The starting design was a 67-residue minibinder, built from helices and connecting loops, that sat against a mostly helical patch on the oligoribonuclease of an unclassified Candidatus Dependentiae bacterium.

Target sequence: MMEKKIFTEAPLVWIDLEMTGLDIARDVILEIAVVLTDSQLSEIARGPNLVISHPQHVLDDMDETCTAMHTKSGLTTDVINSTVSLKSAQEQVIKFLKEHCRSGQSPLCGNSVWQDKIFLTRYMPNIINFLHYRIIDVSTIKQLVQCWYPASEYKKFQKKEGHRALDDIYESIDELRWYRQHFFVSK

Starting binder: MTPERLEFLRAFLESRAYRSRFSVPSASELGDPAFVASMPAAVRRRIARKLAERFGDDPEVRALYER

Structure prediction before any mutation:
Amino acid sequence: MMEKKIFTEAPLVWIDLEMTGLDIARDVILEIAVVLTDSQLSEIARGPNLVISHPQHVLDDMDETCTAMHTKSGLTTDVINSTVSLKSAQEQVIKFLKEHCRSGQSPLCGNSVWQDKIFLTRYMPNIINFLHYRIIDVSTIKQLVQCWYPASEYKKFQKKEGHRALDDIYESIDELRWYRQHFFVSK
Amino acid sequence: MTPERLEFLRAFLESRAYRSRFSVPSASELGDPAFVASMPAAVRRRIARKLAERFGDDPEVRALYER
């Protein structure tokens, strides 16, 4: 079985979620996107990018800031029009991960991704159970850079605004590439 | 709606943004009837109430956010 499948390195699994808010007790996932890179941050594959359907009362119950932001990005409309269930979204992501990764070997990557991990653990646990327990959180690197370097250096990286999950993944990958280039010792 | 009320609303929404991934609409967008109409009606009513708490009842706010 394994002799036909060769893993030279574990891919990095980049996930971003959009949610109704950050309270795990009441908030839910609205959008998920997945991208794979190698350890050098070169893209291997673009995975699912899915908006998850929810009843109207879920959107009615969002706070005003989340509503305004998701309306501006178009996500509110996409949720209303979506036919993708949470269960189907998880199944599509797992299928994609199994096509490219060995179970238990790939870390979860993203920006403030510890928050995404809490939501995935509750709502899409099969994804978390498939991944390695360690994470790569770009916000940790951001925090260290801000602790150790003057604002004149770290503010040179400019993020785009108006985020959707897939766009935010590429922003996070670009941000980590930028930190590597400017603040990590080469070779 | 007056620029003062729009800027108050924008600043209020921004103050409750808990992550840099939140892109709060501009004051211009928050006063645009087409944009406001694309928000759930229940949320528009809550915004109208928040503005009324700060500035008192205002027919222009009701016309835009409670229509």

Most of the contact fell on the target's stretch from L59 to K72. Binder helix 4 lay over target D60, E64 and T67, using A42, V43, R46 and I47, while L13 in helix 1 met target E64 and T65. Binder P25, E29 and F35 gathered around target K72, and the loop carrying Y18, R19 and F22 reached target residues including L22, M69 and Q115.

Nothing here was measured in a lab: every structure and every effect came from a model's predictions.

## Mutant 1: F22R

The swap F22R made the design more likely to bind, by the model. In this binder loop, phenylalanine had rested against target T65 and M69. Arginine kept the M69 contact and formed a salt bridge with target E18, and binder V24 also settled against M69. Arginine can lay its carbon chain along a methionine while offering a positive tip to an acid, which plausibly suited this mixed surface. The mutant became the running best.

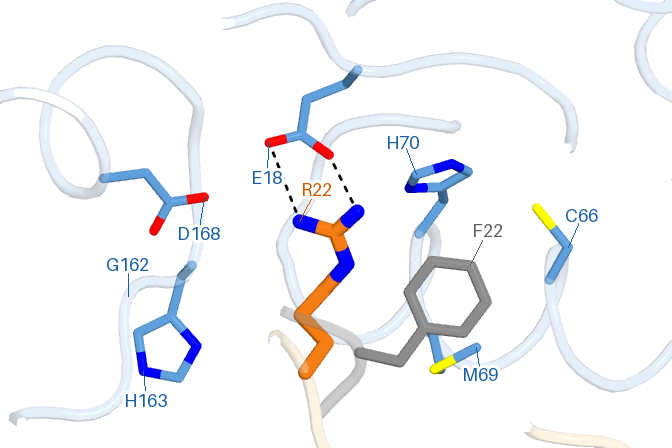
F22R near target E18, M69 and H163, with the old side chain in gray, the new one in orange and target residues in blue. Dashes in these pictures mark polar contacts in a single prediction; only those that persist from model to model count as bonds in the text.

## Mutant 2: V24L

With V24L, the predicted chance of binding stayed about the same. Both side chains touched target M69 from the binder loop, and the mutant showed a backbone hydrogen bond from this position to target K72. Elsewhere, binder F12 gained contact with target E64, while binder E29 stopped leaning on K72. These changes may have offset one another, and valine stayed.

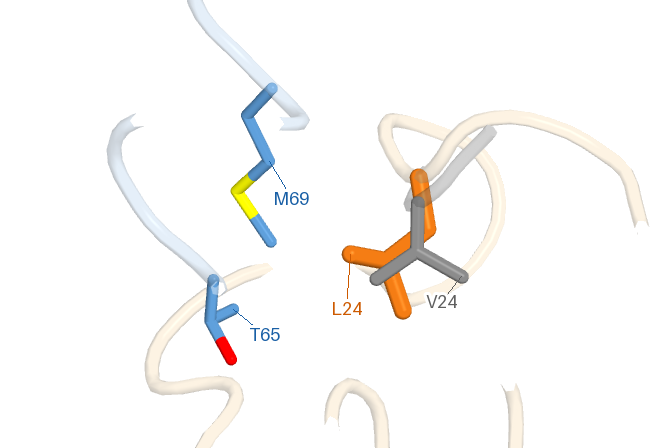
The V24L swap beside target T65 and M69.

## Mutant 3: V43L

V43L left the design far less likely to bind in the model's view. Valine in helix 4 had nestled among target D60, E64 and T67. The leucine mutant could not be placed with confidence, so there were no new contacts to read. My inference is that the space fitted a short, branched side chain, and that a longer one would hold the helix away from the target. The swap was dropped.

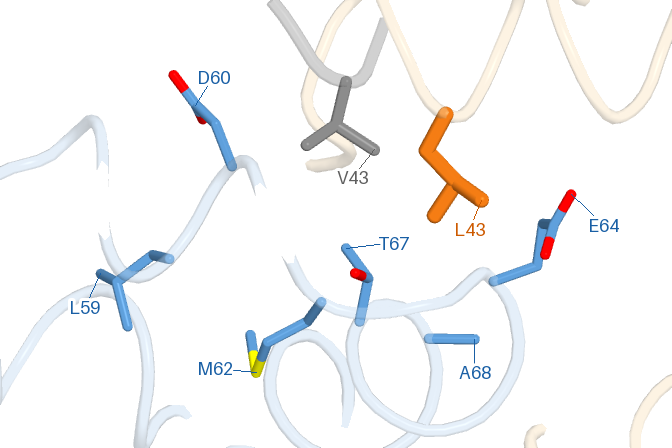
Binder position 43 in V43L, with target D60, E64 and T67 among the residues around it.

## Mutant 4: R22M

The model judged R22M less likely to bind than the running best. Methionine lay against target T65 and M69, much as the original phenylalanine had, and the salt bridge to target E18 was gone. A new contact between binder S23 and target H163 did not make up the difference. This suggested that the loop position benefited from a polar end as well as nonpolar contact, and arginine was kept.

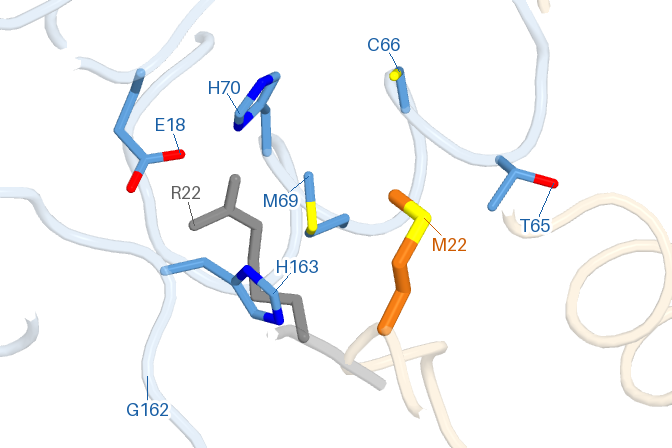
R22M shown with target E18, T65, M69 and H163.

## Mutant 5: L13V

Predicted binding became far less likely with L13V. From helix 1, leucine had covered target E64 and T65 and made a backbone hydrogen bond to T65. The model found no reliable arrangement for the valine mutant. Valine is shorter and less comfortable in a helix, so it may have lost reach, disturbed the local backbone, or both. The running best kept leucine.

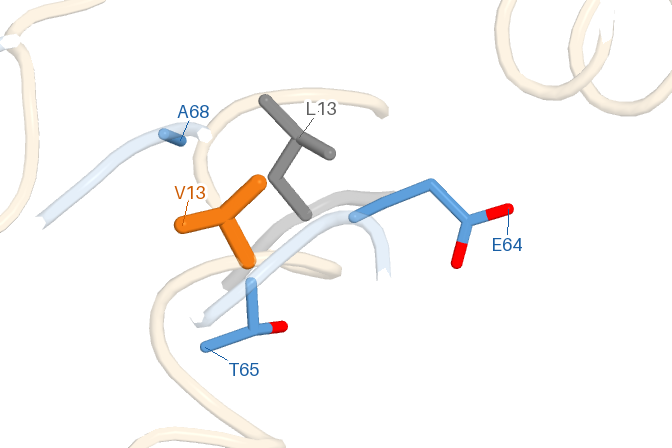
The L13V site facing target E64, T65 and A68.

## Mutant 6: R22H

R22H came out about as likely to bind as the running best, by the model. Histidine gave up arginine's salt bridge to target E18 and its contact with M69. In exchange, it hydrogen bonded to target E18 and D168 and sat against H163. Both residues that engaged E18 had thus fared better than the nonpolar ones, which hinted that a polar partner for the acids mattered more than one particular salt bridge. Arginine remained in place.

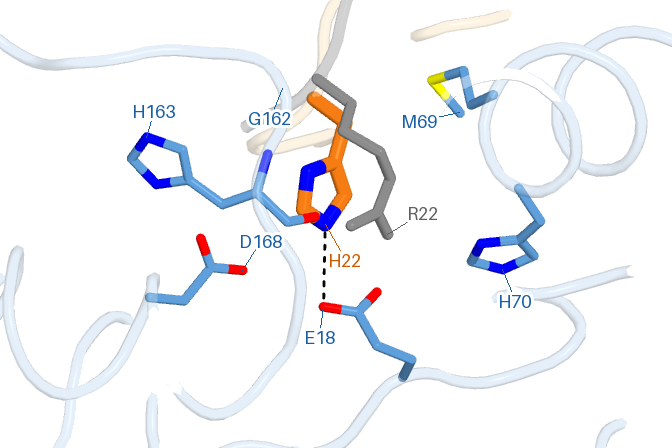
R22H alongside target E18, H163 and D168.

## Mutant 7: F12W

F12W raised the modelled likelihood of binding. Phenylalanine in helix 1 had only grazed target T65, whereas the larger tryptophan lay against target E64. Binder R16 also gained a salt bridge to E64, and binder S23 came against target H163 and hydrogen bonded to it. Meanwhile, the salt bridge from binder R22 to target E18 disappeared.

A broad ring can cover the carbon part of a glutamate while leaving its charge free to pair, so fuller engagement of E64 is a reasonable explanation, though several contacts shifted together. The design evidently could do well without the E18 bridge. W12 joined R22 in the running best.

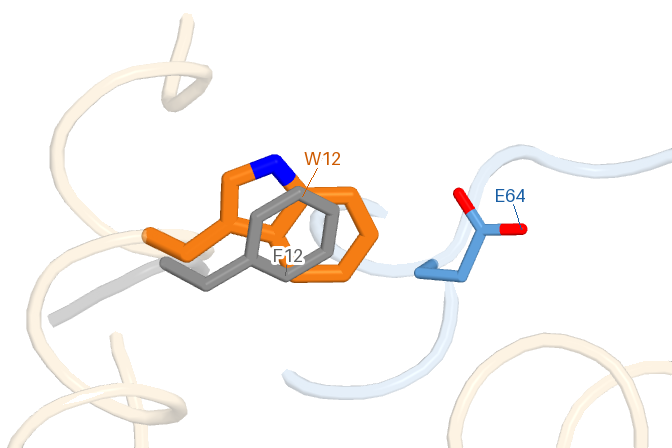
The F12W swap next to target E64.

## Mutant 8: S38L

After S38L, the model rated the design more likely to bind. Serine in helix 3 had made only glancing contact with target T71 and T76, while leucine rested properly against T71. Threonine has a methyl group that a nonpolar side chain can cover, and leucine also favors a helix more than serine does, so either effect could have helped. The gain came despite losing the hydrogen bond from binder S23 to target H163 and the contact between binder P40 and target T76. L38 was carried forward with W12 and R22.

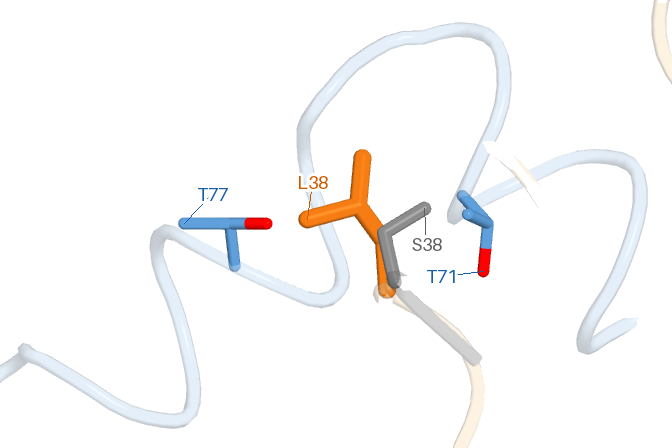
S38L with target T71 and T77.

## Mutant 9: P40H

The P40H mutant was far less likely to bind, according to the model. Proline had touched target L59 from the loop leading into helix 4. With histidine, the predicted placement was too uncertain to yield contacts. Proline's rigid ring may have set up the turn into that helix, or histidine may simply have been too bulky there. Proline was retained.

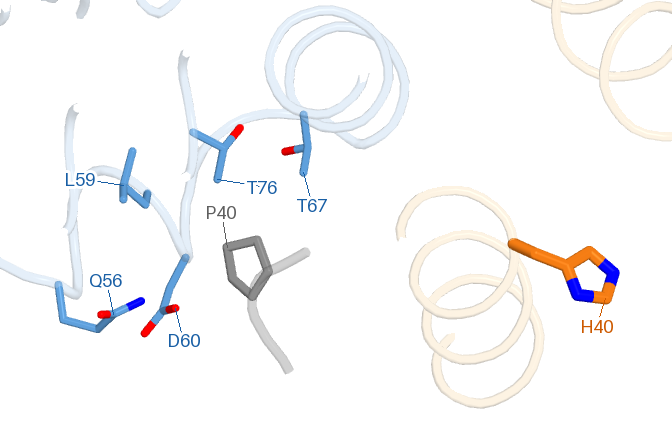
P40H laid onto the earlier design's pose, near target L59, D60, T67 and T76.

## Mutant 10: R19K

R19K made no real difference to the computed chance of binding. In the running best, this loop arginine only brushed target L17 and M19. Lysine formed salt bridges with target E18 and D168 and touched M69. The contacts looked richer and did not explain the flat result, although in general a salt bridge may only just repay the cost of taking its charges out of water. The swap was not kept.

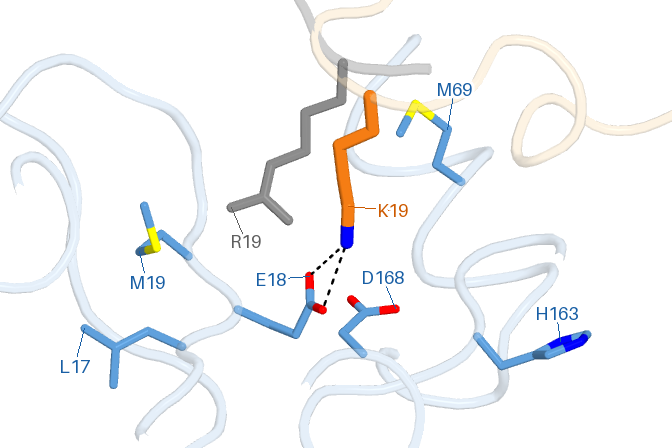
R19K among target L17, E18, M19, M69 and D168.

## Mutant 11: L13M

The model found L13M neither more nor less likely to bind. Methionine preserved leucine's contacts with target E64 and T65, including the backbone hydrogen bond, and extended to A68. Binder M39 also reached target A68, but binder R16 lost its salt bridge to E64. Set beside the valine result, this suggested that the helix 1 position needed a nonpolar side chain with enough length and a liking for helices. Leucine stayed.

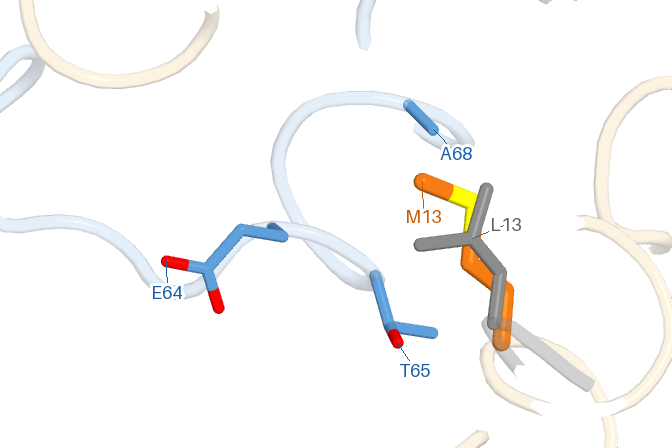
L13M opposite target E64, T65 and A68.

## Mutant 12: R16K

R16K left the predicted odds of binding essentially unchanged. Lysine made a salt bridge from helix 1 to target E64, just as arginine had. A positive charge on a long, flexible side chain appeared to be enough to maintain that pairing, and the running best held on to arginine.

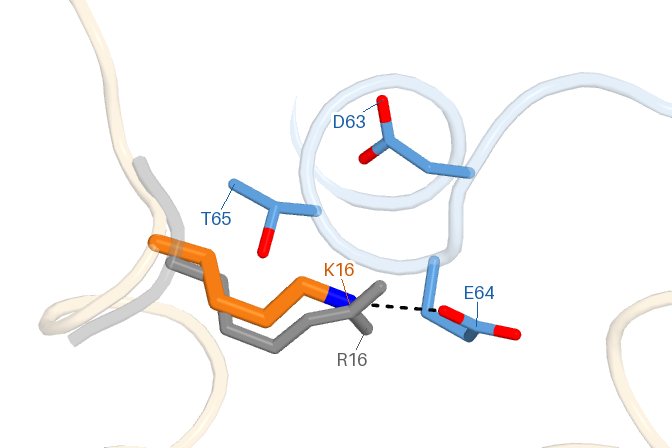
The R16K swap by target D63, E64 and T65.

## Mutant 13: P25M

P25M lowered the likelihood of binding, by the model. Both proline and methionine sat against target A68 and K72, so the contacts did not account for the drop. One possibility is that proline restrained the binder loop in a useful shape, which flexible methionine could not do. The mutant was set aside.

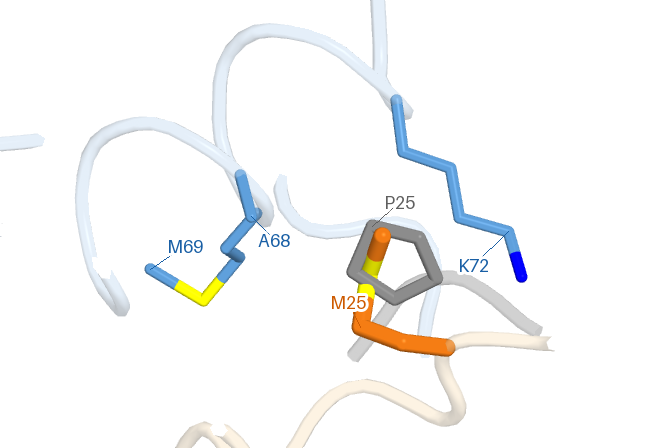
P25M together with target A68, M69 and K72.

## Mutant 14: L38M

With L38M, modelled binding was about as likely as before. Methionine took over leucine's contact from helix 3 to target T71. Both are sizeable, nonpolar and at home in helices, so whatever leucine offered over serine was probably shared by methionine. Leucine was left in the running best.

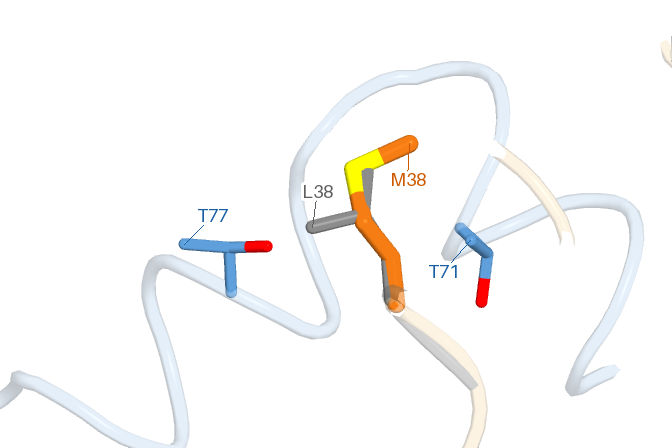
Binder position 38 in L38M, beside target T71 and T77.

## Mutant 15: S23A

S23A had no clear effect on how likely the model thought binding was. By this stage, the loop serine only skimmed target M69, K72, E161 and H163, and alanine settled against K72. The hydrogen bond to H163 had already gone with S38L, so removing the hydroxyl presumably cost little. Serine was kept.

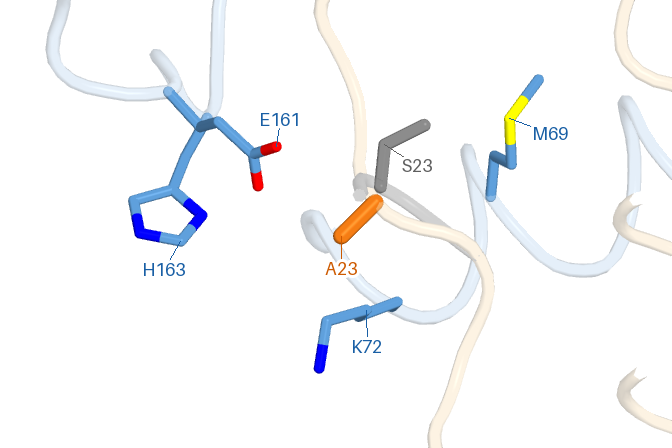
S23A with target M69, K72, E161 and H163.

## The best design and what the predictions favor

The best design overall was mutant 8, which carried F22R, F12W and S38L. The model rated it far more likely to bind than the start and was confident in its predicted interface.

Final binder: MTPERLEFLRAWLESRAYRSRRSVPSASELGDPAFVALMPAAVRRRIARKLAERFGDDPEVRALYER

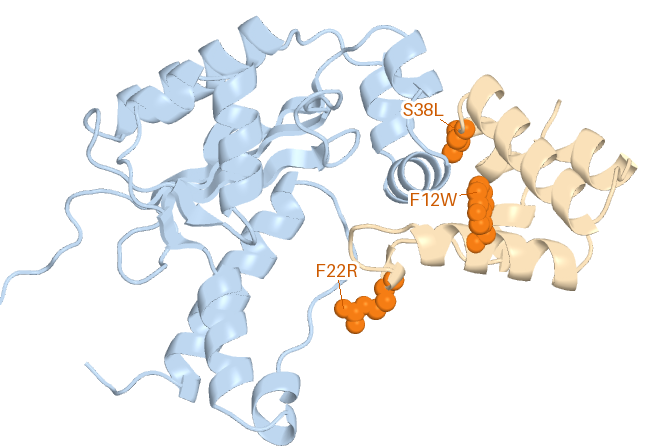
The whole final complex, with the target in pale blue, the binder in pale orange and the side chains from F12W, F22R and S38L as orange spheres.

The predictions favored a binder that surrounded target E64 with both nonpolar contact and positive charge. Binder W12, L13, V43 and I47 supplied the contact, and R16 and R46 the salt bridges. Tryptophan did better than phenylalanine at position 12, leucine or methionine served at 13, and arginine or lysine served at 16.

Further along the target, T71 was better matched by leucine or methionine at binder position 38 than by serine. Binder P25, E29 and F35 held target K72, M39 spanned target T67 and T71, and Y18 covered target G21, L22 and C66. Of that group only P25 was varied, so the preferences of the others remain untested.

Near target E18, the model preferred arginine or histidine at binder position 22 to phenylalanine or methionine, even though R22 was not among the final design's main contacts. Extra salt bridges from lysine at binder position 19 brought no predicted gain, and neither did the conservative swaps at 23 and 24.

The swaps to avoid were those that seemed to upset close fit or loop shape: lengthening binder V43 to leucine, shortening L13 to valine, and replacing the prolines with histidine at 40 or, less severely, methionine at 25. The predictions favored leaving those positions alone and adding nonpolar bulk at 12 and 38, where the earlier side chains had only just reached the target.